# Mutational analysis of a nanobody designed against TsaE

The starting design was a 122-residue nanobody (VHH) modelled against the tRNA threonylcarbamoyladenosine biosynthesis protein TsaE from Planctomycetota. It sat across a hydrophobic patch bordered by acidic helices, using all three CDRs and part of its framework.

Target sequence: MSTSSDTQAVFIVTTSSEKETMELGRKIGGLLVPGDVVALTGSLGSGKTTLVKGLASGLGIGDVREVRSASFLLVAEYKARIPIYHFDAYRLEGAGEMYDLGCDEIFWGDGVSVVEWADRVEECLPENCLRISMHIEGPASRRITVSSRGKRYDGMVSSLKRGGL

Starting nanobody: QVQLQESGGGSVQPGGSLTLSCAASGYTSGIYAMGWFRQAPGKENEGVAAIIAKSGSTTYADSVKGRFTISRDNAKDTVYLRMNSLKPEDTAIYYCASLARVEGRPVLLTYWGQGTQVTVSS

The two are predicted to dock like this:
Amino acid sequence: MSTSSDTQAVFIVTTSSEKETMELGRKIGGLLVPGDVVALTGSLGSGKTTLVKGLASGLGIGDVREVRSASFLLVAEYKARIPIYHFDAYRLEGAGEMYDLGCDEIFWGDGVSVVEWADRVEECLPENCLRISMHIEGPASRRITVSSRGKRYDGMVSSLKRGGL
Amino acid sequence: QVQLQESGGGSVQPGGSLTLSCAASGYTSGIYAMGWFRQAPGKENEGVAAIIAKSGSTTYADSVKGRFTISRDNAKDTVYLRMNSLKPEDTAIYYCASLARVEGRPVLLTYWGQGTQVTVSS
Repeated sequence: MSTSSDTQAVFIVTTSSEKETMELGRKIGGLLVPGDVVALTGSLGSGKTTLVKGLASGLGIGDVREVRSASFLLVAEYKARIPIYHFDAYRLEGAGEMYDLGCDEIFWGDGVSVVEWADRVEECLPENCLRISMHIEGPASRRITVSSRGKRYDGMVSSLKRGGL
Repeated sequence: QVQLQESGGGSVQPGGSLTLSCAASGYTSGIYAMGWFRQAPGKENEGVAAIIAKSGSTTYADSVKGRFTISRDNAKDTVYLRMNSLKPEDTAIYYCASLARVEGRPVLLTYWGQGTQVTVSS
């Protein structure tokens, strides 16, 4: 297929509370395996960290309050069924600094990587990754778009659509 | 094994200055980032400043911007936190942290120092 549209799976959902956003994250997290990369975008205050707490919960973290902003050491590791590597690219100038942090070694390693502000570091992201975009629609309302890049993630997105959440 | 040795803590009056240092040793691969965190009595651990080892790019907490400066001595794997215009609310235990990979481990790890007390009081 030579079209520019890319035949990728897309799942769009509106959440109306922090609890619903965390529950979506939990369901996604339950599907993640070592080597998965989640590219997360959205404005400040859109609920990215709430979604990361959900992802961590789905991976079996003991206390979601351990999930915090990664901004000060630029990546945080959380212990769950497998390691969770949480990157925050907000203050990075681009992919070069992600490579300086060793992102390629981490992405191909033993855990799951979640990259906040992933649009700032697009060049370093794996060809195959799961994309989640968060948009504020109201004080507690978020429109969340889950889309795939690569065959593995197409199946995951389709499973989420079928499950109805 | 990786060791982080903090020094430079102490007591000063409001408006005073201190410089903390943290020397890293015992690693065999590389340090990716270093930084400072602090924990005041009854409060959660919070990030203060960090520096990416290769690029030198820095990040600061809003509460310390313009007063604190993080820097790194590339030759010695030592990071410094110069703290000016100190306030009583800066009183805390300050911890050095490094993000590094150690040979033989497949994961990136955060290593922590023992902490050094900074007290700002009149």

Numbering is sequential along each chain and follows no antibody scheme. Nanobody F37, A50 and T59 gathered around target F72, while Y32 lay against target D100 and L101, and I52 against L74 and E97. In CDR3, L99, V107 and L108 met target V75, Y85 and I106, respectively. Salt bridges joined nanobody K54 to target D100 and nanobody R101 to target E105.

All structures and changes in binding were computed, and none was checked experimentally. Each step was compared with the baseline, the best design up to that point.

## Y32I and I52N

Combining Y32I in CDR1 with I52N in CDR2 left predicted affinity about the same. Tyrosine had rested on target D100 and L101, whereas isoleucine only grazed L101. N52 gave up the packing against target L74 and E97 and found no stable partner. The contacts do not explain why these losses were tolerated. The starting design remained the baseline.

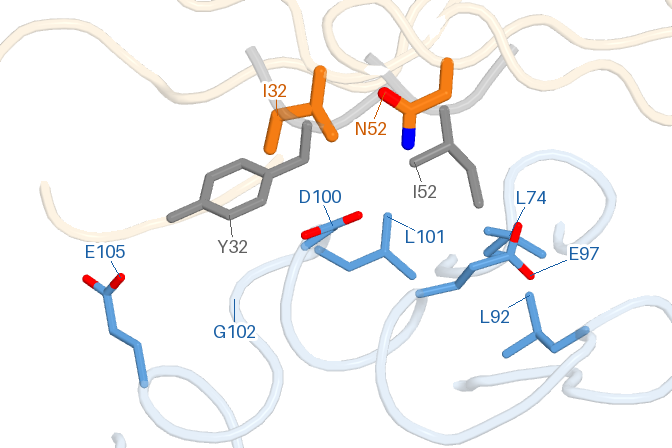
Y32I and I52N near target L74, E97, D100 and L101, with old side chains in gray, new ones in orange and target residues in blue. Dashes in these pictures mark polar contacts in a single prediction; the description keeps to bonds found in a majority of the models.

## A97M

The predicted effect of A97M, at the base of CDR3, was neutral. Methionine packed against target L73, which alanine had scarcely reached. The site therefore had room for a longer nonpolar side chain, but filling it brought no evident benefit, and the mutation was not kept.

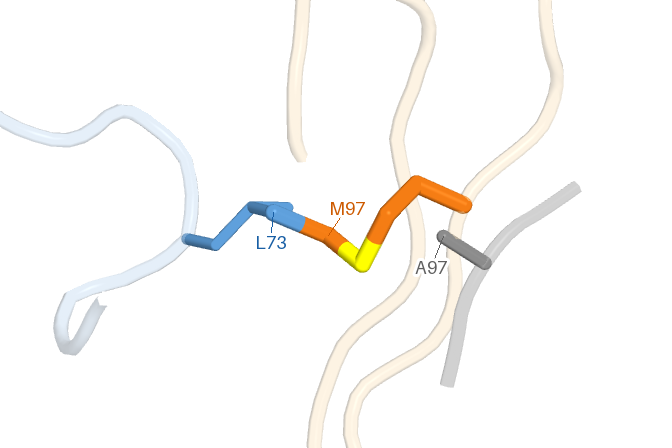
A97M beside target L73.

## A33S and L99V

A33S in CDR1 and L99V in CDR3 were together expected to leave affinity essentially unchanged. Serine replaced faint contacts with target L73 and L101 with a hydrogen bond to the L73 backbone. The shorter side chain at 99 packed against target L73 instead of V75. Neither mutation was carried forward.

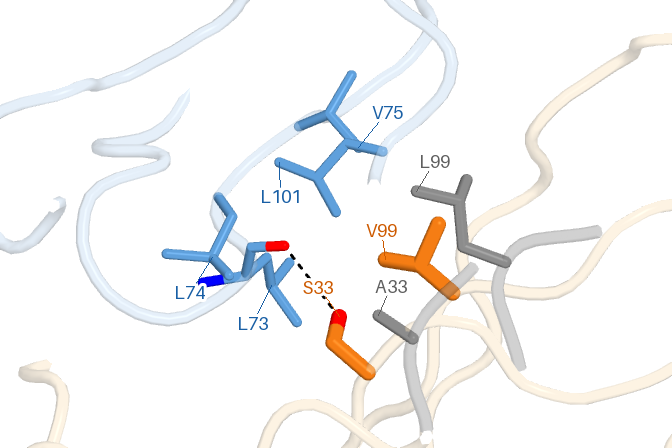
A33S and L99V with target L73, L74, V75 and L101.

## Y32S and K54N

Predicted affinity fell with Y32S in CDR1 and K54N in CDR2. The pair removed both the ring lying on target D100 and L101 and the positive charge paired with D100. The variant could not be placed reliably on the target, so its contacts were unknown, and it was discarded.

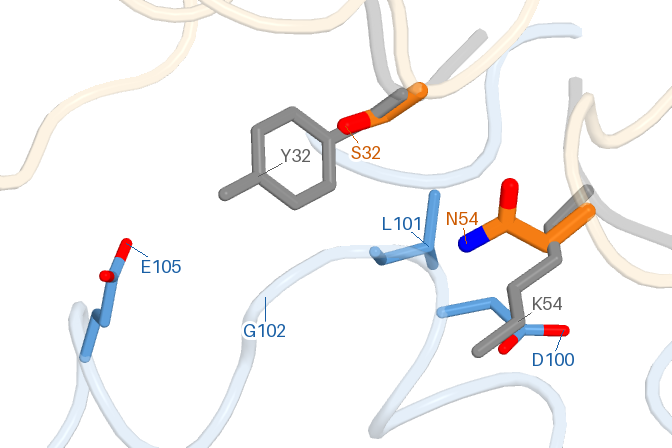
Y32S and K54N with target D100, L101, G102 and E105.

## Y32F and K54N

Pairing Y32F with K54N made no appreciable difference to predicted affinity. Phenylalanine still packed against target L101, while N54 lost the salt bridge to target D100 and made no lasting contact. This variant differed from the previous one only at position 32, suggesting that, at least without K54, a side chain large enough to reach L101 mattered more than a hydroxyl group. The baseline was retained.

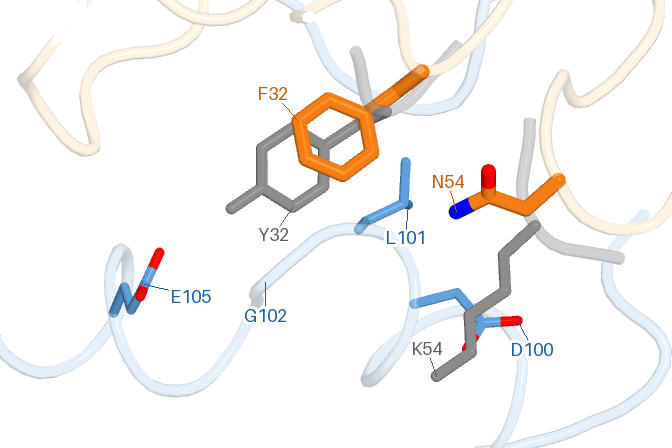
Y32F and K54N with target D100, L101, G102 and E105.

## S57Y

S57Y in CDR2 had a neutral predicted effect. Serine had formed a hydrogen bond to target E97. Tyrosine instead laid its ring along target E93 and E97 and bonded to the backbone of R91. The broader contact may simply have offset the lost bond, and the mutation was not adopted at this step.

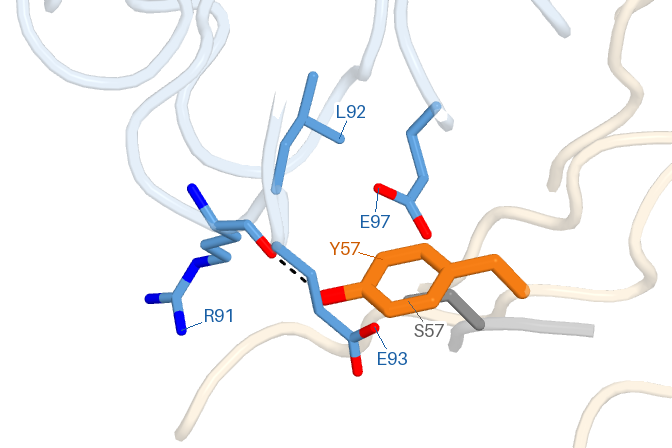
S57Y beside target R91, L92, E93 and E97.

## Y32E and A33L

The adjacent CDR1 mutations Y32E and A33L were expected to reduce affinity. In the baseline, Y32 covered target D100 and L101, and A33 just reached L73 and L101. No dependable binding geometry emerged for the variant. Repulsion between glutamate and the acidic helix was a plausible cause, as was crowding by leucine, but the two could not be separated. Both mutations were dropped.

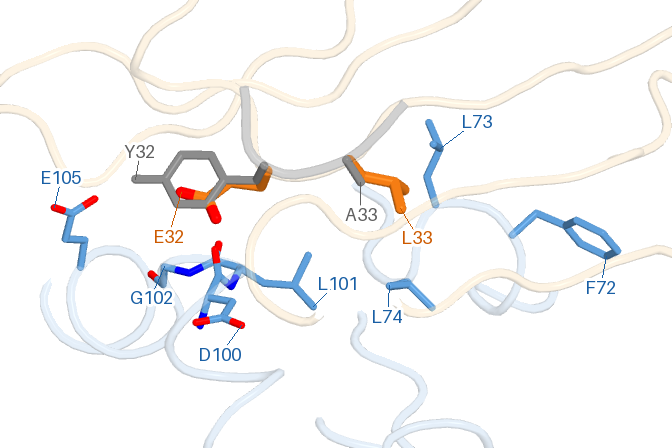
Y32E and A33L, superimposed on the earlier design's pose, near target L73, D100, L101 and E105.

## L108Y

Predicted affinity rose with L108Y in CDR3. Leucine had packed against target I106, whereas tyrosine lay on D100 and L101, and its backbone formed a hydrogen bond with that of L101. Nanobody L99 also gained contact with L101. Fuller burial of this target leucine, together with the main-chain bond, probably accounted for the gain. The L108Y variant became the baseline.

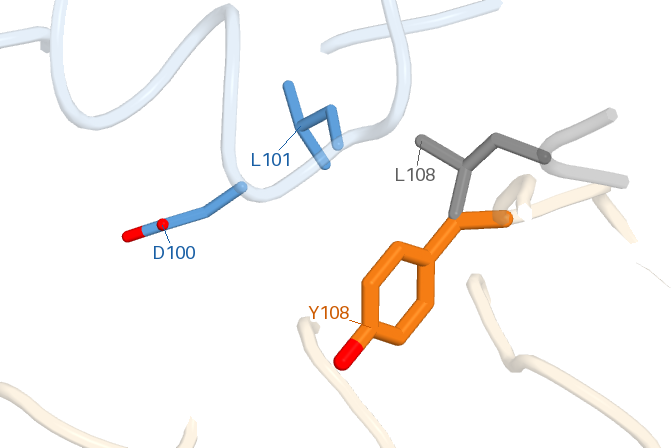
L108Y with target D100 and L101, the earlier binder superimposed on the variant's pose.

## T58L and L99G

The predicted effect of T58L in CDR2 with L99G in CDR3 was negative. L99 had been seated against target L74, V75 and L101, but glycine only brushed L73. Position 58 lost a marginal contact with target R91. Elsewhere, nanobody Y32 lost its hydrogen bond to target E97 and F37 left target R68, although nanobody R105 gained a salt bridge to E77. Lost hydrophobic packing at 99 was the likelier cause, but it was not tested alone. The pair was rejected.

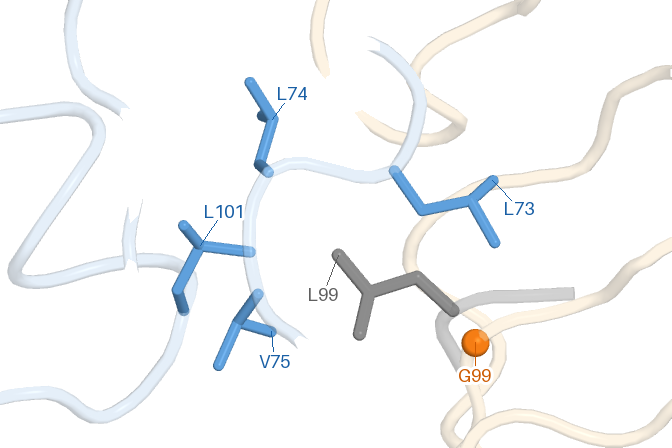
L99G with target L73, L74, V75 and L101.

## G35R and S98A

With G35R in CDR1 and S98A in CDR3, predicted affinity fell sharply. Both original residues had been in light contact with target L73, and the variant yielded no trustworthy pose. Arginine may have been too bulky for a site that held glycine so close to the hydrophobic patch, though a contribution from S98A could not be excluded. Neither was kept.

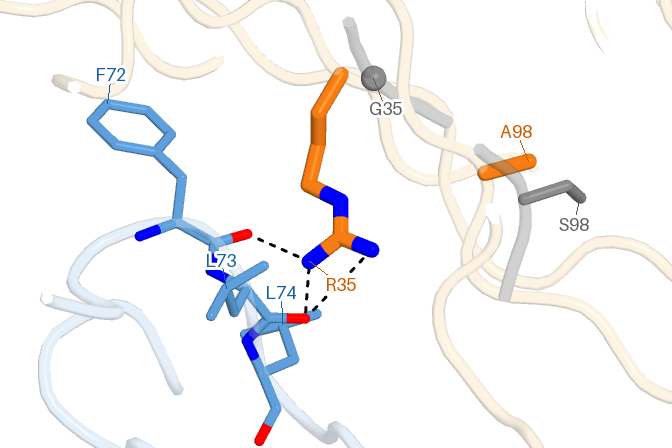
G35R and S98A near target F72, L73 and L74.

## Y32L and I52R

Y32L with I52R left predicted affinity near that of the baseline. R52 preserved the packing against target L74 and added a salt bridge to E97 and a hydrogen bond to the R91 backbone. L32, however, only skimmed target L101, where tyrosine had packed on L74 and L101 and bonded to E97. Nanobody R105 also paired with target E77, while Y108 lost contact with D100. Gains and losses may have cancelled, and the baseline stood.

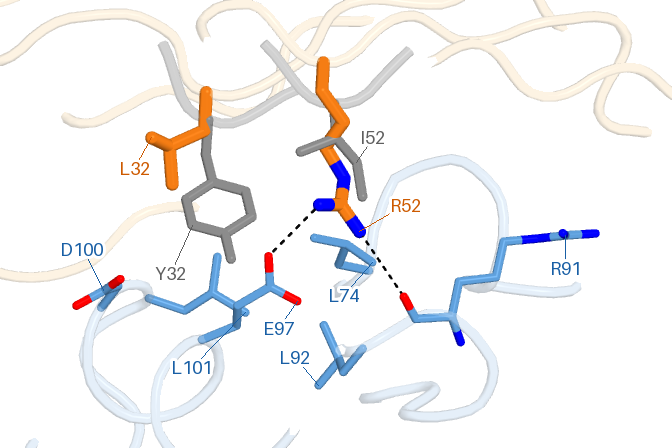
Y32L and I52R with target L74, R91, E97 and L101.

## S57Y and V107S

Together, S57Y in CDR2 and V107S in CDR3 were expected to enhance affinity. S57 had been hydrogen-bonded to target R91; tyrosine bonded to the R91 backbone and spread across L92, E93 and E97. At 107, packing against target G102, E105 and I106 gave way to a hydrogen bond with D110, a natural partner for a serine hydroxyl. The nanobody shifted, bringing its I52 onto target E97 and L101 and moving its Y32 from L74 and E97 toward G102.

S57Y alone had been neutral in the starting design, so the gain may have depended on V107S, on the combination or on the presence of Y108. Both mutations entered the baseline.

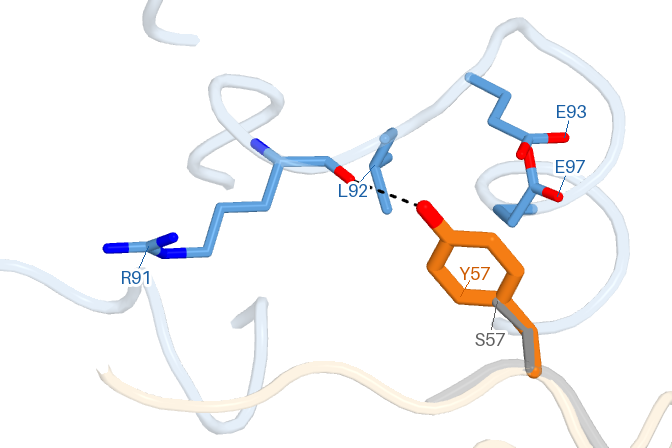
S57Y with target R91, L92, E93 and E97, the earlier binder superimposed on the variant's pose.

## Y32R and A33V

Y32R and A33V in CDR1 had a positive predicted effect. Arginine maintained the packing that tyrosine had made against target L101, lost that with G102 and added a salt bridge to E105. Valine packed against target L73 and L101, where alanine had only grazed L101. Nanobody F37, A50 and I52 gained contacts with target F72, L74 and D100, respectively, while P106 and Y108 in CDR3 lost some packing.

Arginine's aliphatic stem and charged tip appeared to suit a leucine flanked by acids, and valine probably filled a small nonpolar gap. Their separate contributions were unresolved, and both were carried forward.

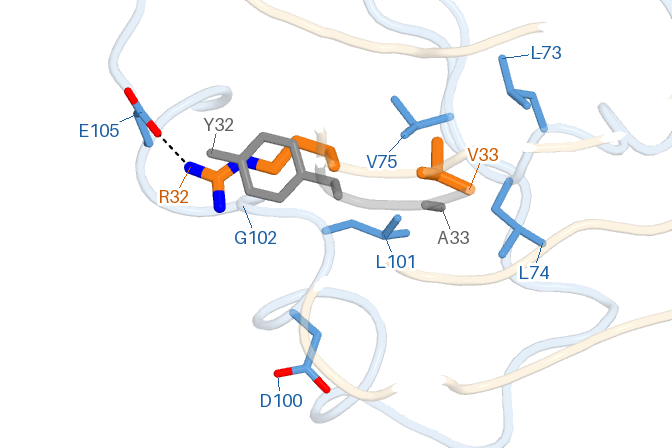
Y32R and A33V with target L73, L101, G102 and E105.

## I52F and R101H

I52F in CDR2 with R101H in CDR3 was expected to reduce affinity greatly. Phenylalanine kept isoleucine's contacts with target L74, E97, D100 and L101 and added L92. Histidine, shorter and mostly uncharged, hardly reached target E105, and the salt bridge from position 101 disappeared. Nanobody R32 lost its bridge to E105 as well, and V33 separated from target L101. The loss of both charge pairs offered one explanation, but the larger ring at 52 may also have disturbed the fit. The variant was discarded.

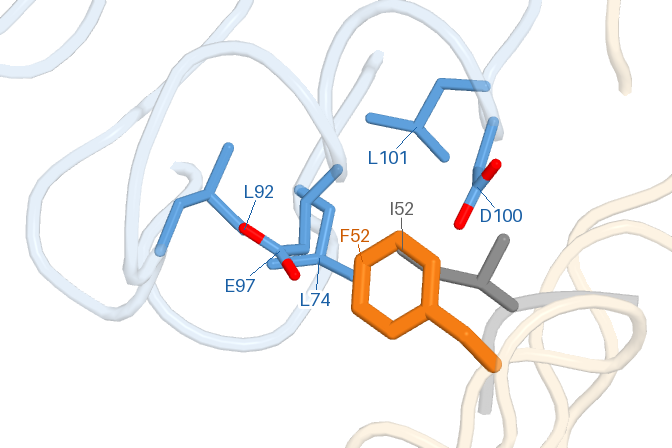
I52F among target L74, L92, E97, D100 and L101.

## K54R

Predicted affinity held steady with K54R in CDR2. Arginine leaned on target D100 much as lysine had, although neighboring nanobody S55 lost its hydrogen bond to that residue. The two long, basic side chains seemed interchangeable here, and lysine was retained.

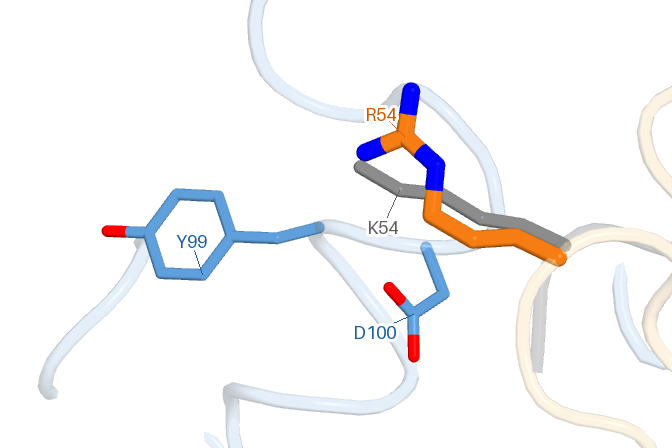
K54R beside target Y99 and D100.

## L99E and L109F

The CDR3 mutations L99E and L109F lowered predicted affinity. L99 had packed against target V75 and E77, but glutamate made no persistent contact. F109 left target E77 and only brushed L73 and V75. The pose shifted, and nanobody V33, F37 and A50 lost packing on target L73, F72 and L74. New polar contacts formed with target R68 and E77, but nanobody K65 came close to the like-charged target R91. An acid facing a valine and another acid was plausibly unfavorable, although L109F may have shared responsibility. The baseline was unchanged.

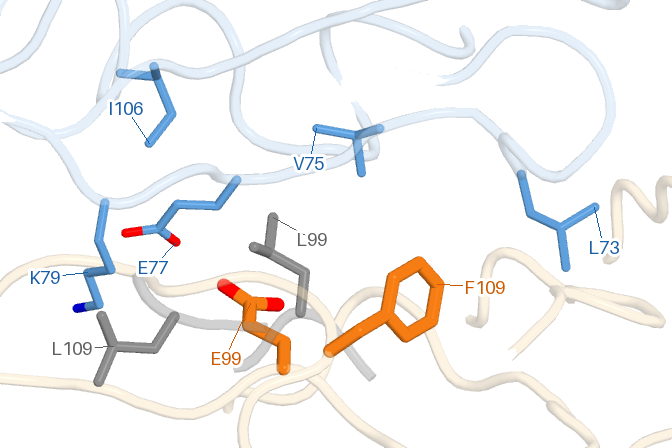
L99E and L109F with target L73, V75, E77 and K79.

## R32Y and L109Y

Reverting R32Y while introducing L109Y had a negative predicted effect. Y32 packed against target L101 and G102, but offered E105 a hydrogen bond in place of a salt bridge. Y109 made only glancing contact with target E77 and K79, where leucine had rested on E77. Either the lost charge pair or the looser packing could have been responsible, and neither mutation was kept.

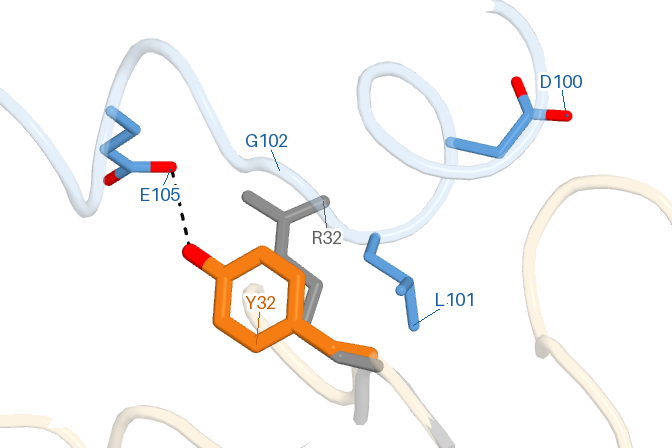
R32Y with target D100, L101, G102 and E105.

## The design carrying Y32R, A33V, S57Y, V107S and L108Y

The best design combined these five mutations. Its predicted affinity was far above that of the starting nanobody, and its interface was modelled with confidence.

Final nanobody: QVQLQESGGGSVQPGGSLTLSCAASGYTSGIRVMGWFRQAPGKENEGVAAIIAKSGYTTYADSVKGRFTISRDNAKDTVYLRMNSLKPEDTAIYYCASLARVEGRPSYLTYWGQGTQVTVSS

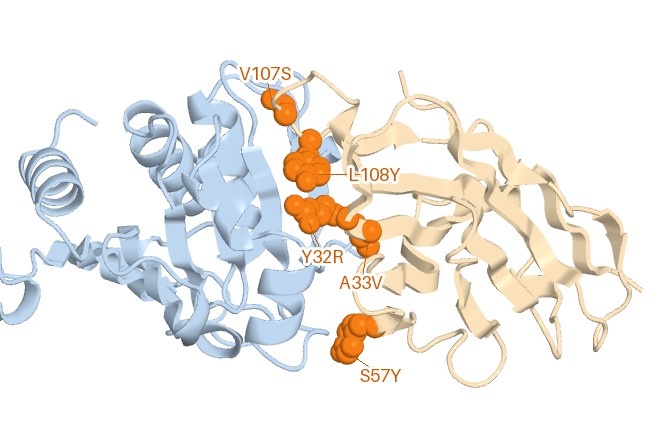
The whole final complex, with TsaE in pale blue, the nanobody in pale orange and side chains that differ from the start as orange spheres.

## What the predictions favored

The predictions favored a nonpolar center over target F72 to V75 and L101, supplied by nanobody V33, F37, A50, I52, A97 and L99. Complementary charges surrounded it: nanobody R32 and R101 both paired with target E105, and framework E44 and D62 paired with target R68 and R91. Position 32 tolerated several large hydrophobic residues, but fared best as arginine alongside V33.

Tyrosine at 108 was the only mutation to raise predicted affinity by itself. In the final model it packed against target E105 and I106 and formed hydrogen bonds to E105 and, through its backbone, to Y85. Tyrosine at 57, lying along target R91 to E93 and E97, was favored together with a small polar residue at 107 facing target D110.

Changes to avoid, each inferred from paired mutations, were arginine at 35, serine or glutamate at 32, glycine or glutamate at 99, aromatic rings at 109, and a ring at 52 combined with loss of the charge at 101. Extra contact alone, as with A97M, was not enough. The predictions favored side chains that covered the hydrophobic patch without crowding it and kept positive charge within reach of target E105.